Scientist: Which surface of the target does this nanobody cover?

Colleague: The target is an acyl carrier protein from Actinomycetes. The binder covers a largely helical face, where exposed leucine and valine side chains lie among acidic residues, along with the neighbouring loops.

Scientist: Here is the target sequence: MTTVSLDTIADDLRDPSLQLESALEGLDITEATSLTHDLQMDSLALVDFIVFLEGKYDISVADERLASIDTIGDVVALVNDLVAGGESLVNG

And the starting nanobody: DVQLQASGGGSVQAGGSLRLSCVASQNTRSIYSLGWYRQVPGSQRERVALIRKGIIVLAGSVEGRFTISRDNAKNSIYLQMNNLKPEDSAVYYCRAARRYPYWGQGTQVTVSS

Modelled complex:
């Protein structure tokens, strides 16, 4: 089952280290919420957010996956995929 | 734990250059992101430049003027700051993010007009 919810990722966005307080003011986070347009992340903010996720969830995000991330829904899917993704590869 | 030691700050006239250095206490190969932030009193820290997996990103306000580089053999990162402006005046901090973020001591940069 999914181990990381939308609400969990929404709470993560409130971490002071991400410096999103102004962008989050009055904003309801949904799966459709855009990182660049709604949260106003520039390239630095986006990279910093990815590094935050890598550290918190103990995952490694491949560079080619970054281009496919546009919304919070994409982030939720990415994190859950990577958290789950190593187990089945061991039994070959 | 990663300990970071920043140096190279100082006073310079507008149009001048400075080079900041930050030395990490450990091998930086396992660090997910290294970078520079800056802060003026009363404001939050502003991202200036980051390196993640060898990819370099700079703030728009410093693009074309600042360059970030990394020397893995010396566990160091550098910020070359050219064509400095008074608005670049701040305390500059280096930051390493592995599992948790680690901050260096700040180094003051003062640009006079």
């Amino acid at each position: 089952m999914t181990t990381v919810s939308l609400d969990t990722i929404a709470d993560d966005l409130r971490d002071p280290s991400l410096q999103l307080e102004s962008a989050l003011e009055g904003l309801d986070i949904t799966e459709a919420t855009s990182l660049t347009h709604d949260l106003q992340m520039d390239s630095l903010a986006l990279v910093d957010f990815i590094v935050f996720l890598e550290g918190k969830y103990d995952i490694s995000v491949a560079d080619e996956r970054l281009a496919s991330i546009d919304t919070i829904g994409d982030v939720v899917a990415l994190v859950n995929d990577l958290v789950a993704g190593g187990e089945s590869l061991v039994n070959g | 734990d990663v300990q970071l030691q920043a140096s190279g700050g100082g006073s310079v006239q507008a149009g001048g250059s400075l080079r900041l250095s930050c030395v990490a206490s450990q091998n930086t190969r396992s660090i997910y992101s290294l970078g520079w932030y800056r802060q003026v009193p009363g404001s939050q820290r502003e991202r200036v430049a980051l390196i993640r997996k060898g990819i370099i990103v700079l703030a728009g306000s410093v693009e074309g003027r600042f360059t970030i580089s990394r020397d893995n053999a010396k566990n160091s990162i550098y910020l070359q700051m050219n064509n400095l402006k008074p608005e670049d005046s701040a305390v500059y901090y280096c930051r390493a993010a592995r599992r948790y973020p680690y901050w260096g001591q700040g180094t003051q940069v003062t640009v006079s007009s």

Colleague: Numbering runs sequentially along each chain, with no antibody scheme. All structures here are predictions, and every effect on binding is computed from their interfaces, not measured.

Scientist: What does Y32N+L50Y+R52M do to the binder?

Colleague: It scores far below the starting design, with no reliable binding pose. Originally, Y32 in CDR1 rests on the target's V51, E54 and G55, and L50 in CDR2 on its L44. The binder's R52, also in CDR2, lies across V47 and V51, forms salt bridges with E54 and D63, and hydrogen-bonds to the V61 backbone. Methionine cannot make those bridges, but the other mutations may contribute too.

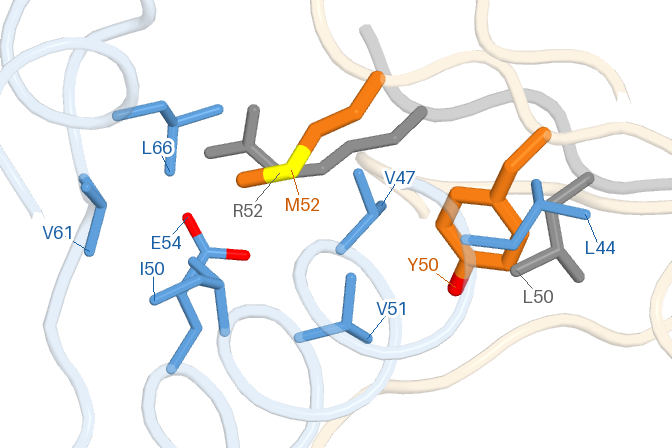
R52M and L50Y near target L44, V47, V51 and E54, with old side chains gray, new ones orange and target residues blue. Only one of the repeated predictions is pictured each time, with dashes for its possible hydrogen bonds; the discussion ignores those that don't recur across predictions.

Scientist: And Y32W+V57Q+L58F?

Colleague: That scores below the start. Tryptophan keeps only tyrosine's contact with target E54. In CDR2, Q57 swaps valine's packing on target S43 and L44 for a hydrogen bond to S43, while position 58 only grazes L44 either way. Lost nonpolar contact is a plausible cause.

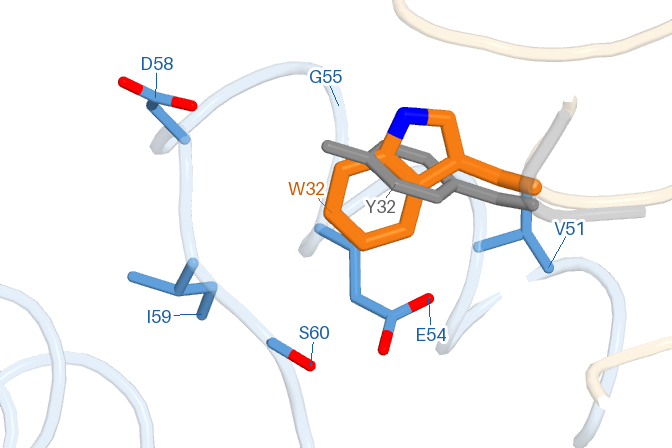
Y32W beside target V51, E54 and G55.

Scientist: What about A59V, in CDR2?

Colleague: It scores level with the start, so it is not kept. Valine sits against target L44, which alanine hardly reaches, but the extra contact brings no clear benefit.

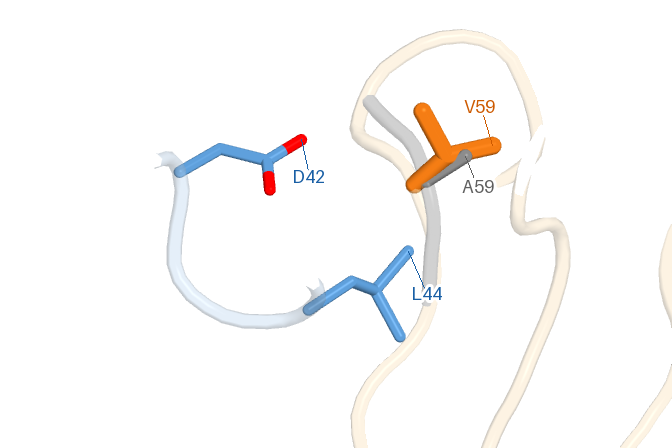
A59V with target D42 and L44.

Scientist: How does R52P+V57W+A59M fare?

Colleague: Far below the start, and the complex cannot be placed with confidence. Proline removes arginine's salt bridges and constrains the CDR2 backbone, while two bulkier residues replace small ones near target L44. Any of these could be responsible.

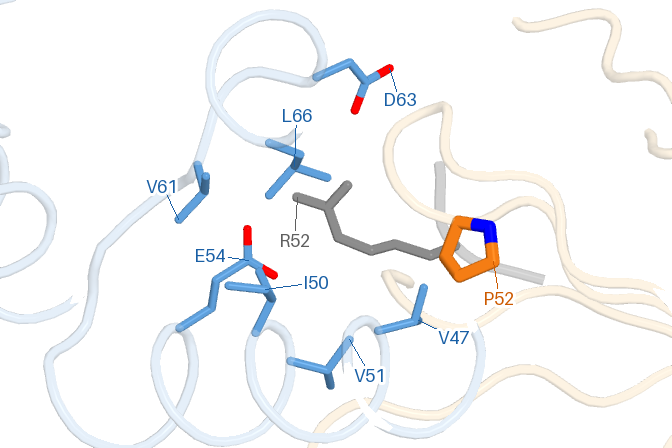
R52P among target V47, V51, E54 and D63.

Scientist: What happens with I56K+A59V+P101Q?

Colleague: This variant scores above the start and becomes the running best, carrying all three mutations forward. V59 again meets target L44. In CDR3, Q101 hydrogen-bonds to target S17, where proline had no stable contact. Position 56 in CDR2 has none before or after. Since A59V alone is neutral, the gain probably involves the other mutations or the combination.

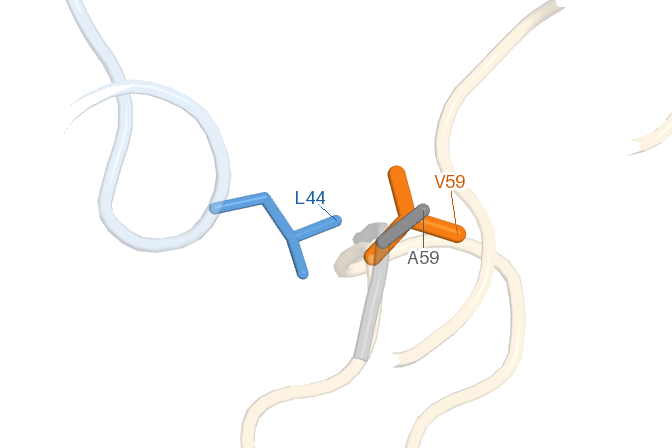
A59V next to target L44.

Scientist: What does R95S, in CDR3, do on that background?

Colleague: It scores below the running best. Arginine forms a salt bridge with target D48, whereas the short, neutral serine makes no lasting contact. The bond from binder Q101 to target S17 also disappears. This suggests that D48 favors a long, positive partner here.

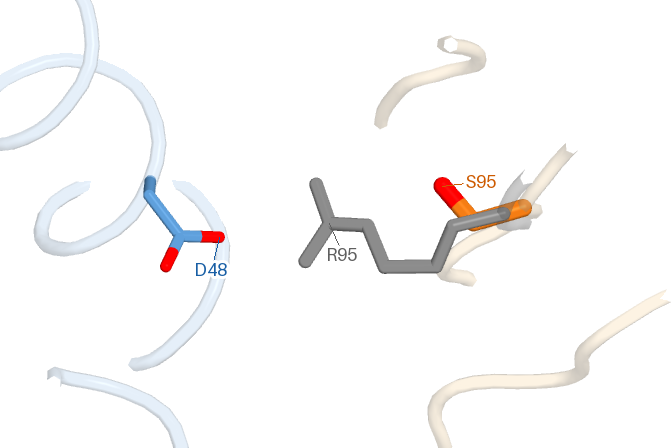
R95S and target D48.

Scientist: And R52L by itself?

Colleague: The score falls far below the running best, and no dependable pose emerges. Leucine could in principle cover target V47 and V51, but it offers nothing to E54, D63 or the V61 backbone. This single mutation suggests that hydrophobic bulk cannot replace arginine's charged tip.

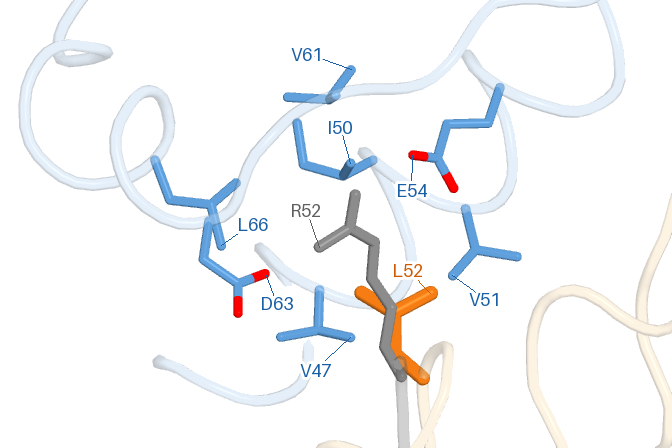
R52L amid target V47, V51, E54 and D63.

Scientist: What about R52Q+R99L?

Colleague: Also far below the running best, with the pose unresolved. Glutamine can hydrogen-bond but has no charge to pair with target E54 and D63. R99 in CDR3 only brushes target G55, so I suspect position 52, though both mutations remove positive charge facing an acidic protein.

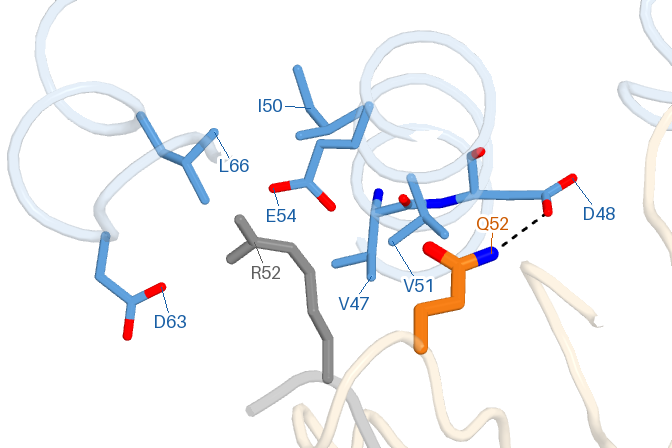
R52Q with target V47, V51, E54 and D63.

Scientist: How does R52K compare?

Colleague: It scores about even with the running best, which keeps arginine. Lysine preserves the packing on target V47 and V51, both salt bridges and the bond to the V61 backbone. Elsewhere, binder Y32 and G54 gain hydrogen bonds to target D58 and D63, and binder I55 reaches L66, without net benefit. A long side chain with a positive end seems to be what matters.

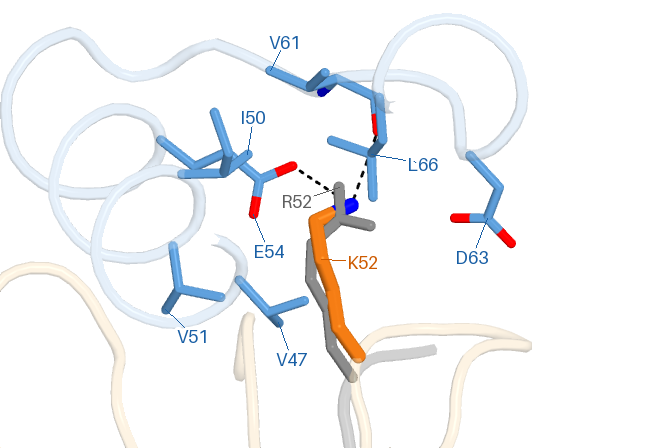
R52K near target E54, V61 and D63.

Scientist: What comes of K53Y+I55N, both in CDR2?

Colleague: It lands far below the running best. K53 hydrogen-bonds to target S60 and the V61 backbone, while tyrosine only skims S60. Asparagine loses isoleucine's packing on target D63. The interface also shifts: binder Y37 bonds to target D48, and L50 and L58 meet V47, but R52 leaves V51 and V57 leaves S43 and L44. The new contacts apparently do not make up for the losses.

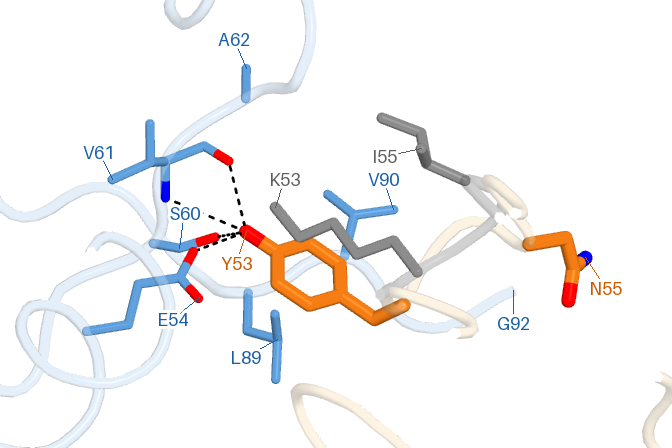
K53Y and I55N beside target S60, V61 and A62.

Scientist: And Y32F+L50V+R52Q?

Colleague: That scores far below the running best and yields no trustworthy pose. Position 32 loses its hydroxyl, and valine shortens a side chain that now covers target L44 and D48. Their effects cannot be separated, but the result fits every other variant that neutralizes binder position 52.

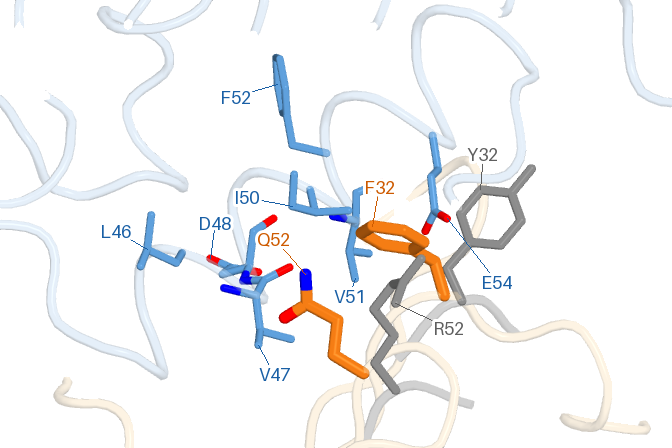
R52Q and Y32F, with the variant laid onto the earlier design's pose, near target V47, V51 and E54.

Scientist: What does Y32R do?

Colleague: It scores above the running best and takes its place. Arginine gives up tyrosine's contact with target V51 but still lies along E54 and G55. It adds a salt bridge with D58 and a hydrogen bond to the I59 backbone. Its reach and charge probably suit this acidic loop better than an aromatic ring does.

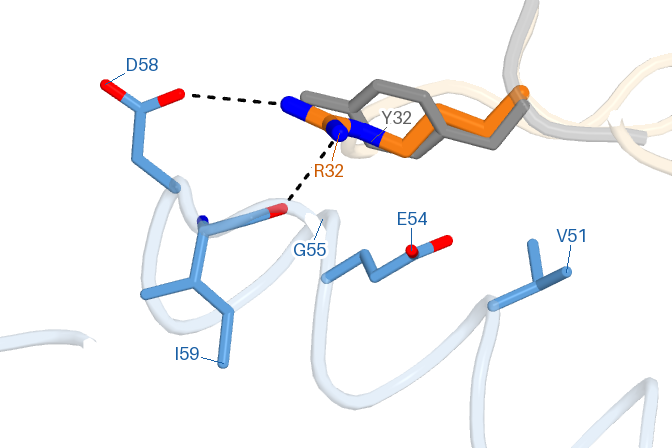
Y32R with target E54, G55, D58 and I59.

Scientist: How about I31F+A97V?

Colleague: The pair scores above the running best, and both are carried forward. In CDR3, valine packs against target V51, which alanine scarcely touches. Position 31 in CDR1 has no consistent target contact with either residue, and binder Q101 loses its bond to target S17. Better coverage of V51 is the visible explanation, but an indirect effect of F31 remains possible.

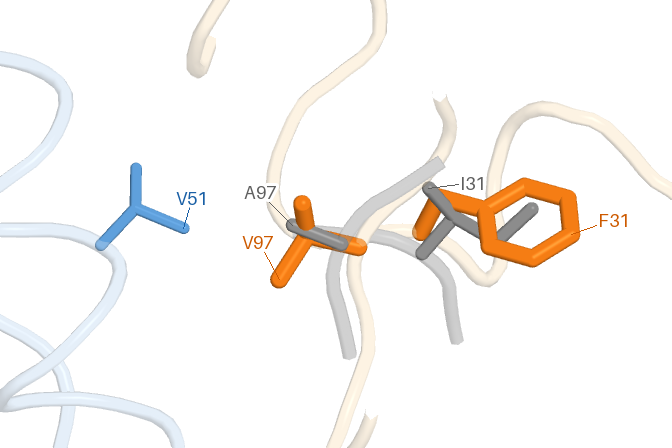
A97V and I31F, with target V51.

Scientist: What is the result of V57G+V59P?

Colleague: A score below the running best. Without a side chain, position 57 loses its packing on target S43 and only just reaches L44. Proline keeps valine's contact with L44. The lost packing is a likely cause, although both mutations could alter the shape of CDR2.

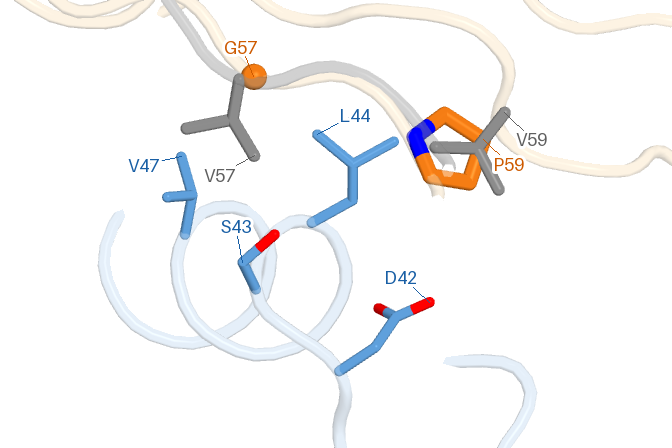
V57G and V59P by target S43 and L44.

Scientist: And I55L?

Colleague: It roughly ties the running best and is not adopted. Isoleucine leans on target D63, whereas leucine makes only a glancing contact with V47. That packing on D63 therefore looks dispensable.

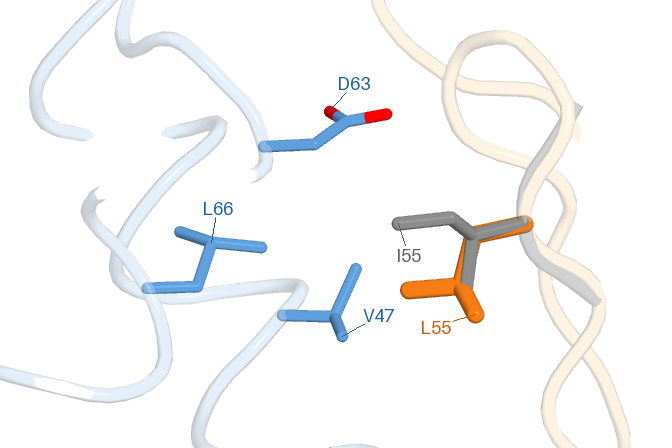
I55L with target V47, D63 and L66.

Scientist: What about I55L+V57L?

Colleague: It scores on a par with the running best, so neither is kept. L55 again trades target D63 for a light touch on V47. L57 retains valine's packing on S43 and L44 and adds V47, but binder L50 loses contact with target D48. The gains and losses may cancel.

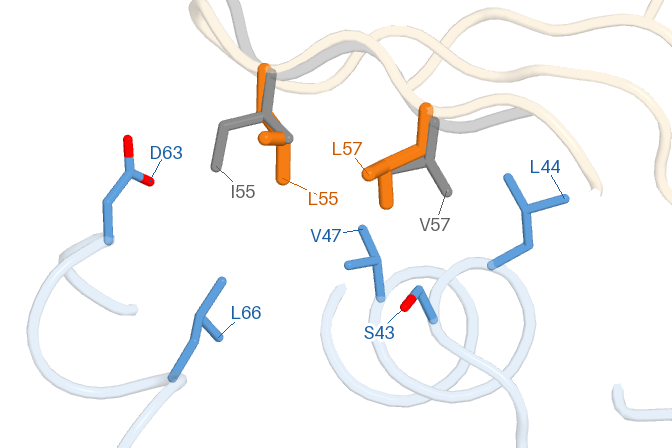
V57L and I55L near target S43, L44, V47 and D63.

Scientist: Which design is best overall?

Colleague: The one with I31F+Y32R+I56K+A59V+A97V+P101Q. It scores far above the start, and its interface is predicted with confidence.

Its sequence is: DVQLQASGGGSVQAGGSLRLSCVASQNTRSFRSLGWYRQVPGSQRERVALIRKGIKVLVGSVEGRFTISRDNAKNSIYLQMNNLKPEDSAVYYCRAVRRYQYWGQGTQVTVSS

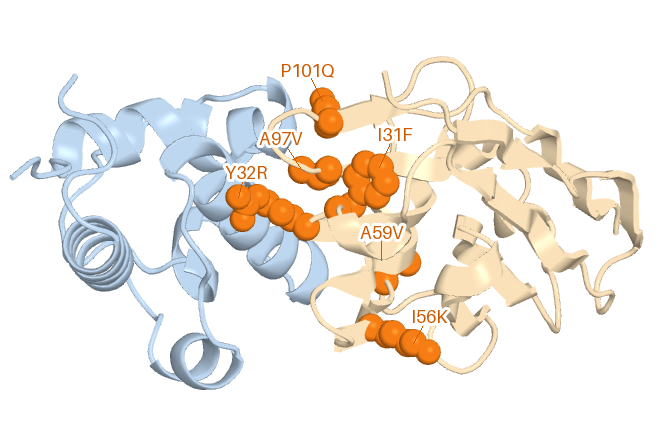
The whole final complex, with the target pale blue, the binder pale orange and the side chains that differ from the start as orange spheres.

Scientist: So what does this target want from a binder?

Colleague: The predictions favor long, positive side chains on its acidic residues. Binder position 52 takes arginine or lysine to bridge target E54 and D63, R95 pairs with D48, and R32 reaches D58. Binder K53 bonds to target S60 and the V61 backbone. The framework residues R45 and R47, never varied, bond to the backbone of target S17 to Q19, and R47 also pairs with D48.

Between these charges, the predictions favor modest nonpolar side chains: binder L50, V57 and V59 on target L44, and V97, beside S33, on target V51. Leucine is tolerated at binder positions 55 and 57, but added packing does not always help.

Above all, the predictions argue against a neutral residue at binder position 52, and they also disfavor serine at 95. Replacing K53 and I55 together, or putting glycine, glutamine or tryptophan at 57, looks unfavorable too, though that evidence comes only from combined mutations.